Engineer: What surface does this minibinder cover on its target, a GFA family protein?

Analyst: A patch of strands, loops and a little helix, where aromatic side chains and a methionine lie among polar and acidic residues. All structures and outcomes here are computational predictions, not laboratory measurements.

Engineer: The target sequence is: MGVAAATGGCLCGKIRYRSRLPYRYAVHCHCSMCRRSSGAAFMTWVCFPRESFSFTNEQPAVRRTSAEVHRAHCPDCGAQIYMDYQDSSTIDVSIGTLDAADAIQALDNIWVSARLPLLKGFDSDLPQHDGFSPRT

The starting binder is: MSLEEKIENLKETIIKSLKHIIAQLEFKNPEIAKAFIKFLRKKGKNFEELAAYVEKVKNRVPEVIKKNLEHILKLIEMLFELEKKAQ

Predicted starting complex, target first:
């Protein structure tokens, strides 16, 4: 049995990554910071153990967007690649940058106190949390 | 997963949630954000103290953030229940 891996990258191809599977979870984050940093109505993150994850081409540009949060993007095309929390053992990649994104199953909706009303009914069978799930 | 592993995972989740809330507060309520940063930097973390502080300040922040703080209180309550079972 070979080692299963996820791969992904930015729009222009300069940023590429891989990680061993399985991913730990995927979540729809509705917080205003994810909206403002991406320009999208929400962000779906896929969480990998940091030890399993590596960039296989160029490195993204990383910004400390707050005291405890980093966000990374491709400096050439602007694609949002990942976010992580200071000292976390995990890294969250944006689902839109995964090559096989259709294989991802979301676990829950998080930070829903800031959810846009137009998303009423979106993945509403999943649990809804005003923060991180106790299962993450 | 063992009960001890569940306890440690929940502590990590509470810490991550607090890091998120600090980002929400840095410009709106910087004194509260600084207090949470101080908590994160303590060698021994006292979650009873955290819960008490959250109760003290949750009505001083915007409603969106208040809901997020109340969620942290729920996670801390779950932590206390798990720790009680581990005695």
């Amino acid at each position: 049995m070979g080692v299963a891996a996820a791969t992904g990258g930015c729009l222009c191809g300069k940023i590429r990554y891989r990680s061993r599977l399985p991913y730990r979870y995927a979540v729809h984050c509705h917080c205003s910071m994810c909206r403002r940093s991406s320009g999208a109505a929400f962000m779906t993150w896929v969480c990998f153990p940091r030890e399993s994850f590596s960039f296989t081409n160029e490195q993204p540009a990383v910004r400390r967007t707050s005291a405890e949060v980093h966000r990374a993007h491709c400096p050439d095309c602007g694609a949002q690649i990942y976010m992580d929390y200071q000292d976390s053992s995990t890294i969250d990649v944006s689902i839109g940058t995964l090559d096989a994104a259709d294989a991802i199953q979301a676990l829950d909706n998080i930070w829903v106190s800031a959810r846009l009303p137009l998303l009423k009914g979106f993945d509403s069978d999943l649990p809804q949390h005003d923060g991180f799930s106790p299962r993450t | 997963m063992s009960l001890e592993e569940k306890i440690e995972n929940l502590k990590e989740t509470i810490i991550k949630s607090l890091k998120h809330i600090i980002a929400q507060l840095e410009f709106k309520n910087p004194e509260i954000a600084k207090a949470f940063i101080k908590f994160l930097r303590k060698k021994g973390k006292n979650f009873e103290e955290l819960a008490a502080y959250v109760e003290k300040v949750k009505n001083r922040v915007p409603e969106v953030i208040k809901k997020n703080l109340e969620h942290i209180l729920k996670l801390i309550e779950m932590l206390f229940e798990l720790e009680k079972k581990a005695q």

How do they meet?

Analyst: Mainly through binder helices 1 and 4. On helix 1, Lys16 lies against target Tyr85 and Phe132, and His20 among target Cys31, Met33, Tyr85 and Trp111. Helix 4 runs from target Trp111 and Ser113 to Pro134, while helix 2 reaches target Glu68. Each candidate is compared with the template, meaning the best design so far.

Engineer: What happens with His20Asp and His71Asn?

Analyst: The candidate ranks worse. His20 hydrogen-bonds to target Tyr85 in the template, and His71 to the backbone of target Phe132. The new complex cannot be placed reliably, so lost ring contacts are only a possible cause.

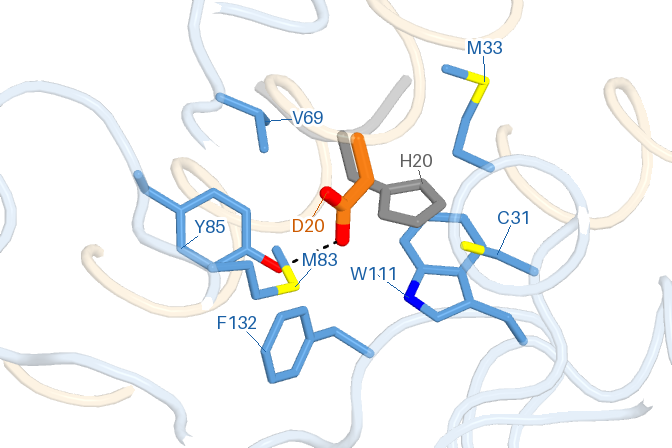
His20Asp near target Met33, Tyr85 and Trp111, with the old side chain gray, the new one orange and target residues blue. Throughout, dashed lines are the polar contacts of just the one model drawn; a bond that most other predictions lack is treated as absent in the text.

Engineer: And Thr13Ser, Ile21Met, Ile37Met and Asn68Asp?

Analyst: They rank far worse, with no dependable binding geometry. In the template, Ile21 and Asn68 rest against target Trp111, and Asn68 hydrogen-bonds to target Ser113; the other two positions only graze the target. Disturbing the tryptophan's neighbors may matter, but no mutation is isolated.

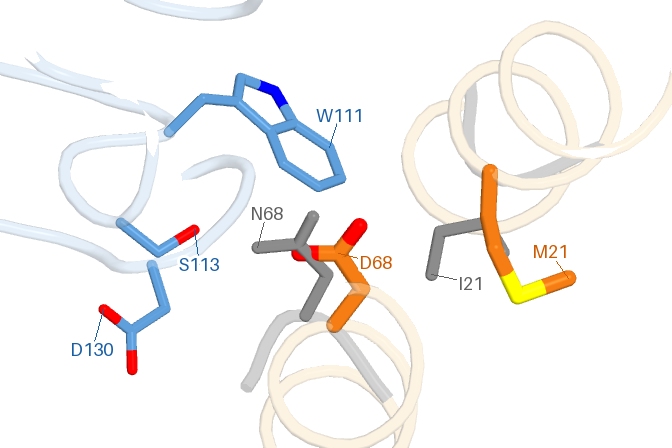
Asn68Asp and Ile21Met near target Trp111, Ser113 and Asp130.

Engineer: What about Ile37Leu with Ala52Glu?

Analyst: This pair ranks better and enters the template. On helix 2, Ile37 only brushes target Ala67, whereas leucine settles against Ala67 and Glu68, although binder Glu26 loses its packing against Ala67. Leucine branches farther from the backbone, which may suit this spot. Position 52, on helix 3, has no lasting target contact but could still contribute.

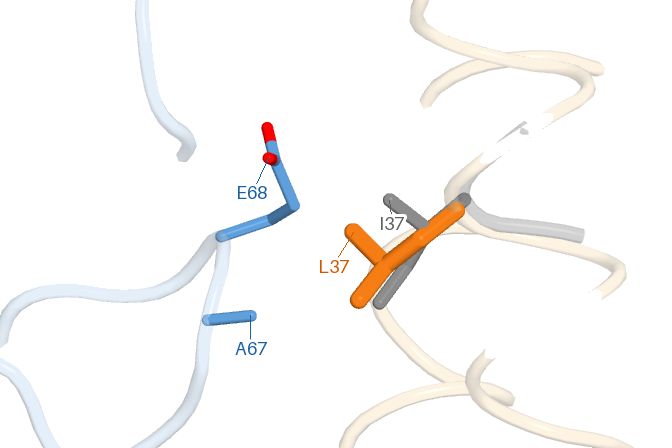
Ile37Leu beside target Ala67 and Glu68.

Engineer: How do Gln24Val, Leu40Arg and Met78Arg fare?

Analyst: Together they are predicted to destabilize the complex greatly. Val24 keeps the contact with target Met33, and Arg40 adds a salt bridge to target Glu68, but Arg78 gives up methionine's contact with target Pro134. A proline ring offers a charge little, so that loss may outweigh the new bridge.

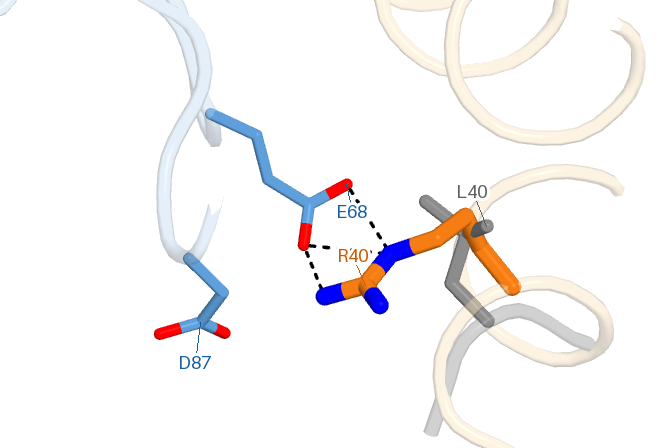
Leu40Arg near target Glu68 and Asp87.

Engineer: What comes of Leu18Val, Leu50Ile and Val57Ile?

Analyst: The candidate ranks better and becomes the template, though none of these residues, on helices 1 and 3, steadily touches the target. Elsewhere, binder Glu12 gains hydrogen bonds to target Ser88 and Ser89, and Thr13 meets target Phe132. Binder Ser17 and Leu40 lose packing, and Val64 loses its backbone hydrogen bond to target Ser113. Repacking within the binder may shift how its helices sit.

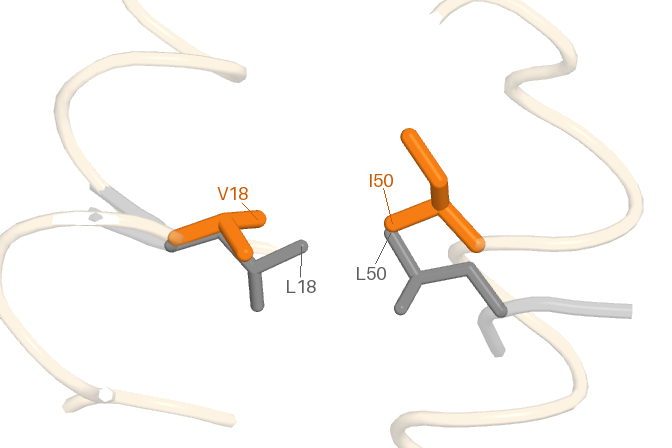
Leu18Val and Leu50Ile, with no target residue close enough to draw.

Engineer: Take Ser17Met, Lys67His and Asn68His.

Analyst: That combination ranks far worse. Met17 lies more fully against target Trp111 and Phe132 than serine does, His68 still hydrogen-bonds to target Ser113 and Asp130, and position 67 stays marginal. However, binder His20 loses packing with target Tyr85, Ile21 with Trp111, and Val64 with Ser113. The added bulk may displace established contacts.

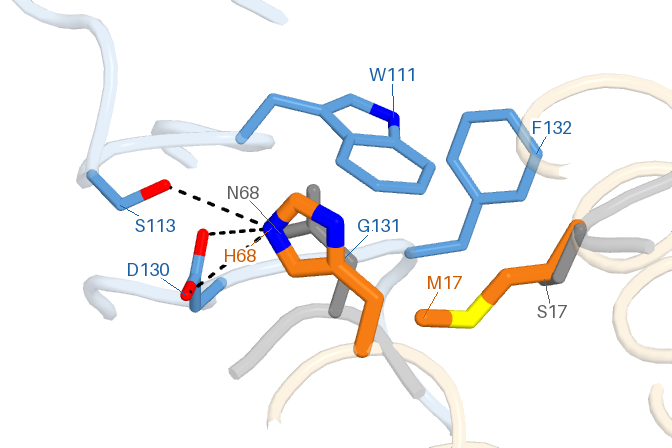
Asn68His and Ser17Met near target Trp111, Ser113 and Phe132.

Engineer: And Lys16Pro, Leu37Val and Arg41Met?

Analyst: They rank far worse, and the binder's placement is uncertain. In the template, Lys16 hydrogen-bonds to target Thr90, Leu37 meets target Ala67 and Glu68, and Arg41 forms a salt bridge with Glu68. Methionine cannot make that bridge, and proline, lacking a backbone NH, may distort helix 1.

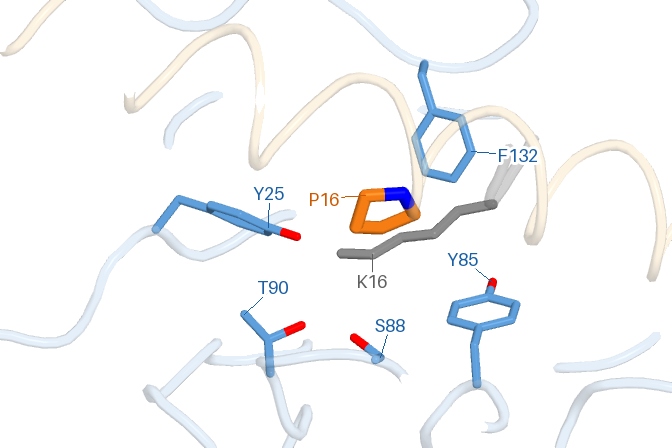
Lys16Pro near target Tyr85, Thr90 and Phe132.

Engineer: What do Gln24Leu, Leu75Ala and Met78His do?

Analyst: The prediction is a large destabilization of the complex. Leu24 sits closer against target Met33, but Ala75 and His78 both lose target Pro134, and binder His71 loses target His129. This end of helix 4 seems to need sizeable nonpolar side chains against the proline.

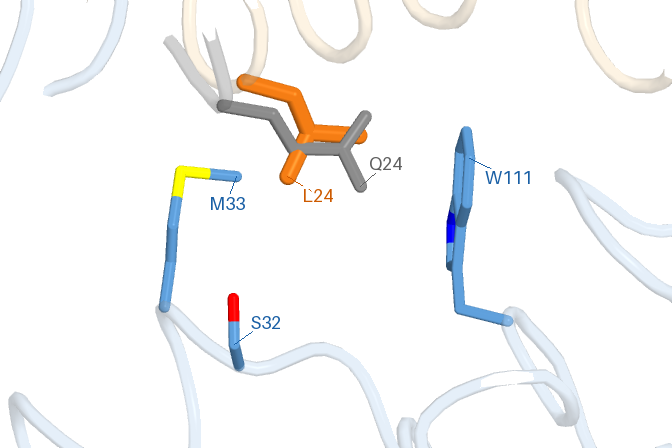
Gln24Leu near target Ser32, Met33 and Trp111.

Engineer: How about Asn9Tyr, Lys16His, Asn68Glu and Glu83Lys?

Analyst: This candidate ranks worse. Tyr9 gains contacts along target Ser133 to Arg135, Glu68 keeps the bond to target Ser113 but not Asp130, and position 83 stays clear. His16 retains the aromatic contacts without lysine's bond to target Thr90, while binder Glu12 trades bonds at target Ser88 and Ser89 for a salt bridge with target Arg24. Those polar losses may be the cost.

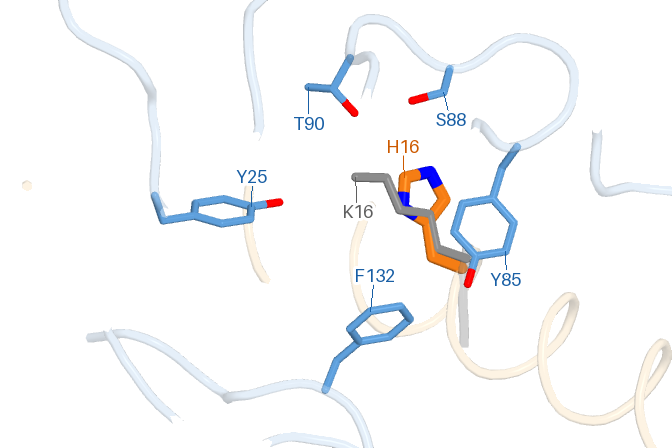
Lys16His near target Tyr85, Thr90 and Phe132.

Engineer: What of Lys16Arg with Ala23Val?

Analyst: The pair ranks far worse, with no trustworthy arrangement to inspect. Both enlarge interface residues on helix 1: Lys16 beside target Tyr85 and Phe132, and Ala23 against target Met33. Either could crowd its site.

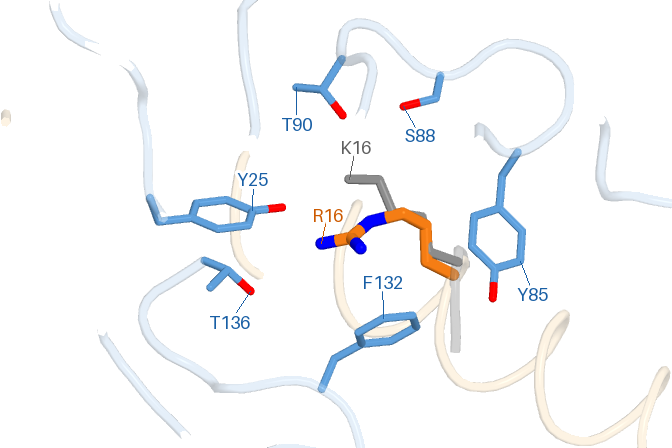
Lys16Arg near target Tyr85, Thr90 and Phe132.

Engineer: And Lys16Arg with Asn29Leu?

Analyst: It ranks worse, though less severely. Arg16 keeps the aromatic contacts but bonds to the backbone of target Thr136 instead of Thr90, and binder Glu12 loses its bond to target Ser88. Loop position 29 stays off the target. Lysine seems the better fit, and the comparison suggests that Val23 adds a penalty in the previous candidate.

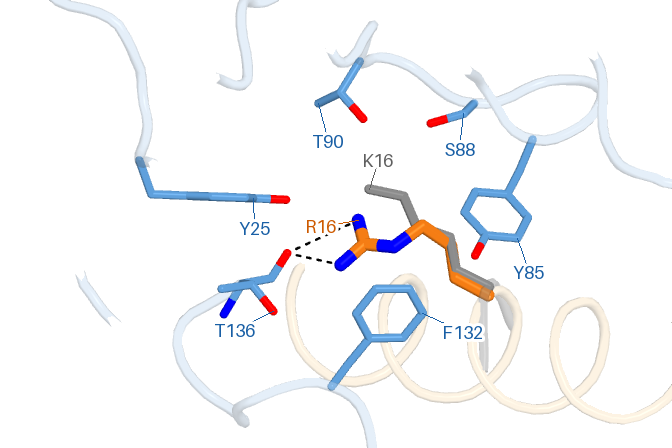
Lys16Arg near target Tyr85, Thr90 and Thr136.

Engineer: Consider Asn9His, Glu12Asp, Arg41Lys and Asn68Thr.

Analyst: These are predicted to destabilize the complex sharply. His9 meets target Arg24, but Asp12 loses target Ser88 and Ser89, Lys41 loses the salt bridge to target Glu68, and Thr68 stays on target Trp111 without asparagine's hydrogen bonds. Keeping a charge is apparently not enough when the side chain has less reach.

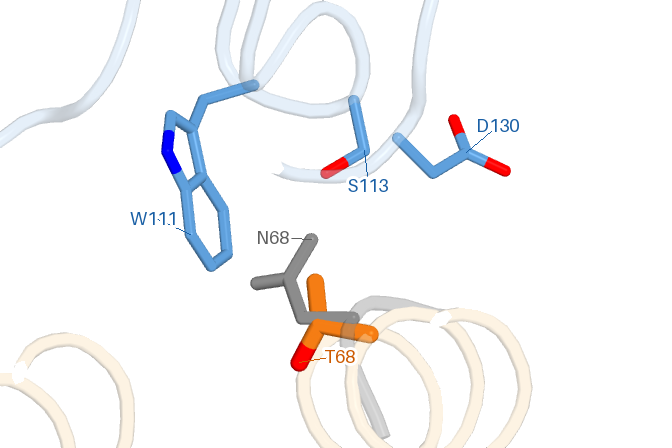
Asn68Thr near target Trp111, Ser113 and Asp130.

Engineer: What follows from His20Phe, Ile21Val, Glu26Thr and Leu37Val?

Analyst: A far worse ranking. Phe20 keeps much of histidine's packing and reaches target Phe132, but cannot hydrogen-bond to target Tyr85. Val21 loses target Trp111, Thr26 loses the bond to target Ala67's backbone, and Val37 only skims target Ala67 and Glu68. Binder Glu12 also loses its serine bonds, so the cost may be widely shared.

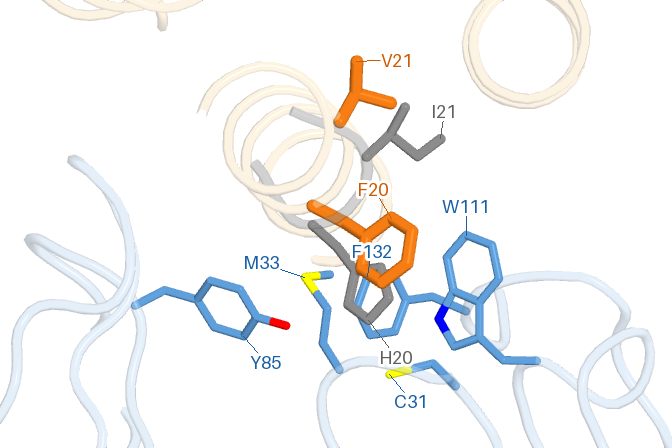
His20Phe and Ile21Val near target Met33, Tyr85 and Trp111.

Engineer: And His20Asn, Gln24Asn and Asn68Gln?

Analyst: They rank far worse. Asn24 gains a bond to target Ser32, and Gln68 keeps target Ser113 but loses Asp130. Asn20 preserves the bond to target Tyr85, yet of histidine's packing only the contact with target Trp111 remains. Read alongside Phe20, this suggests that the site favors a ring that can also hydrogen-bond, though neither mutation appears alone.

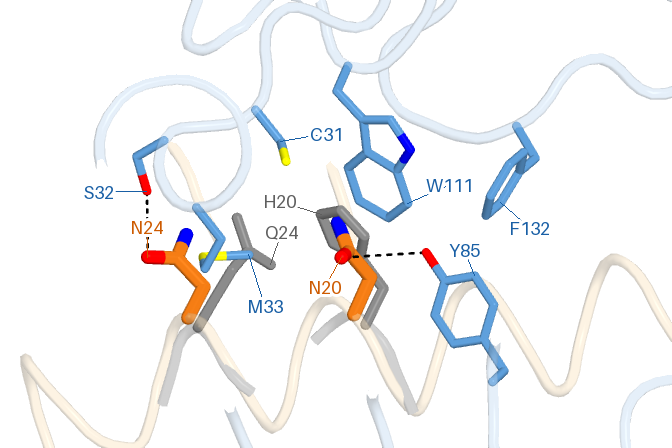
His20Asn and Gln24Asn near target Ser32, Met33, Tyr85 and Trp111.

Engineer: Where do Lys28Val and Lys85Glu leave things?

Analyst: The ranking is essentially unchanged, so the template stays. Neither position, on helices 1 and 4, holds a target contact before or after. Binder Phe27 newly meets target Met33, without evident benefit.

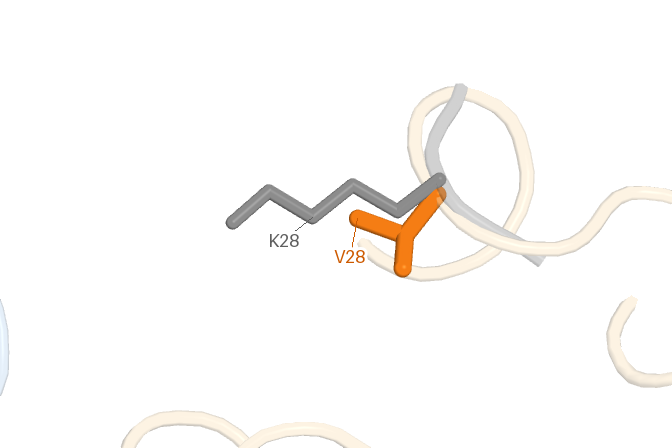
Lys28Val, with no target residue close enough to draw.

Engineer: What about Asn9Asp, Ala23Gly, Gln24Arg and Asn68Glu?

Analyst: This candidate ranks about level and is not adopted. Asp9 forms salt bridges with target Arg24 and Arg135, and binder Arg24 bonds to target Ser32. Meanwhile Gly23 loosens against target Met33, and binder Glu68 keeps target Ser113 but loses Asp130. Gains and losses may cancel, and asparagine at 68 is evidently replaceable in this setting.

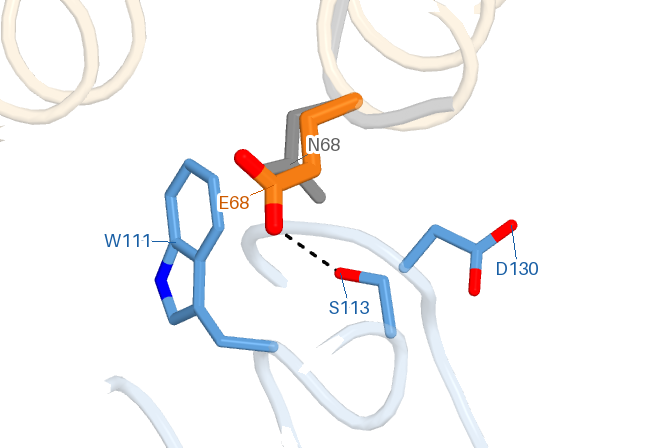
Asn68Glu near target Trp111, Ser113 and Asp130.

Engineer: How do Glu26Arg, Val64Ile, Lys67Arg and Leu75Phe compare?

Analyst: They rank far worse, and the modelled complex is too uncertain to read. In the template, Glu26 bonds to target Ala67's backbone, Val64 and Lys67 lie by target Ser113, and Leu75 rests on target Pro134. Charge reversal and extra bulk are both plausible causes.

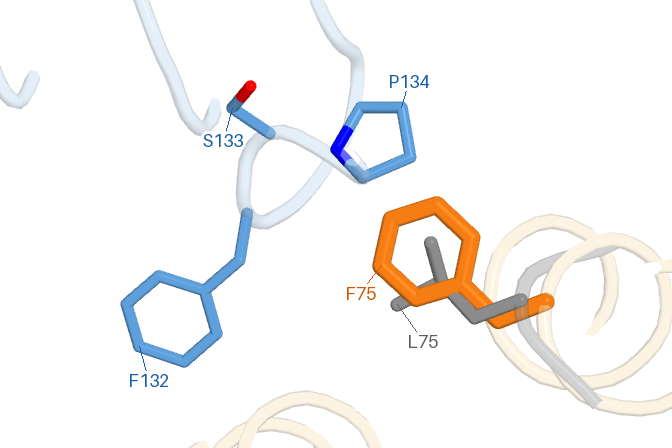
Leu75Phe near target Phe132, Ser133 and Pro134.

Engineer: And Gln24Glu, Phe27Glu, Glu70Lys and Glu83Ile?

Analyst: They rank better and join the template. Glu24 rests against target Met33, which glutamine only brushes, while the other positions make no sustained target contact. Other replacements at 24 also reach Met33 without improving their candidates, so the contacts do not explain this gain.

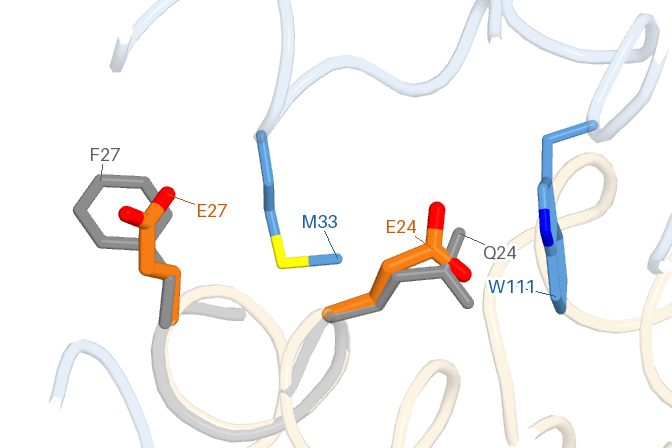
Gln24Glu and Phe27Glu near target Met33 and Trp111.

Engineer: Which design is best overall?

Analyst: This latest template, which ranks far better than the start and has a confidently predicted interface. It carries Leu18Val, Gln24Glu, Phe27Glu, Ile37Leu, Leu50Ile, Ala52Glu, Val57Ile, Glu70Lys and Glu83Ile.

Its sequence is: MSLEEKIENLKETIIKSVKHIIAELEEKNPEIAKAFLKFLRKKGKNFEEIAEYVEKIKNRVPEVIKKNLKHILKLIEMLFELIKKAQ

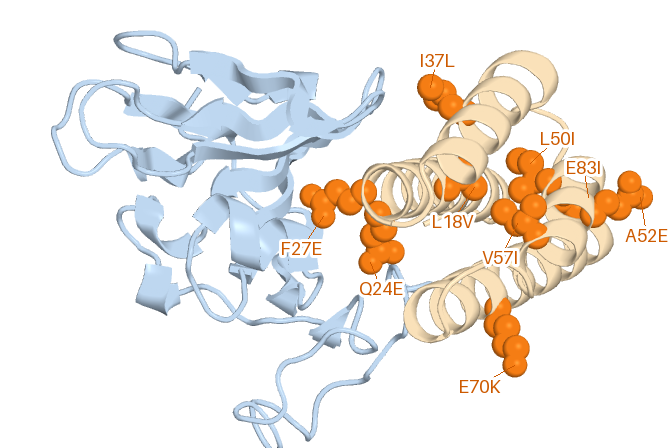
The final complex, with the target pale blue, the binder pale orange and side chains that differ from the start as orange spheres.

Engineer: So what does this target want from a binder?

Analyst: On helix 1, the predictions favor histidine at 20, combining ring packing with a hydrogen bond to target Tyr85, and lysine at 16, lying along target Tyr85 and Phe132 and reaching Thr90. Around them, they favor a glutamate at 12 long enough for target Ser88 and Ser89, isoleucine at 21 against target Trp111, and a small residue at 23 beside target Met33.

Target Glu68 is met by binder Lys19, Leu37 and Arg41, so that side appears to suit positive charges with leucine packing. On helix 4, the predictions favor a hydrogen-bonding residue such as asparagine at 68 for target Ser113, histidine at 71 for the backbone of target Phe132, and nonpolar Leu75 and Met78 over target Pro134.

They disfavor proline within helix 1, shortening side chains that reach polar partners, polar replacements facing target Pro134, and bulk that displaces existing contacts. Since the mutations come in groups, these preferences are inferences. The favored candidates keep the central residues intact and change the interface's edge or positions away from the target.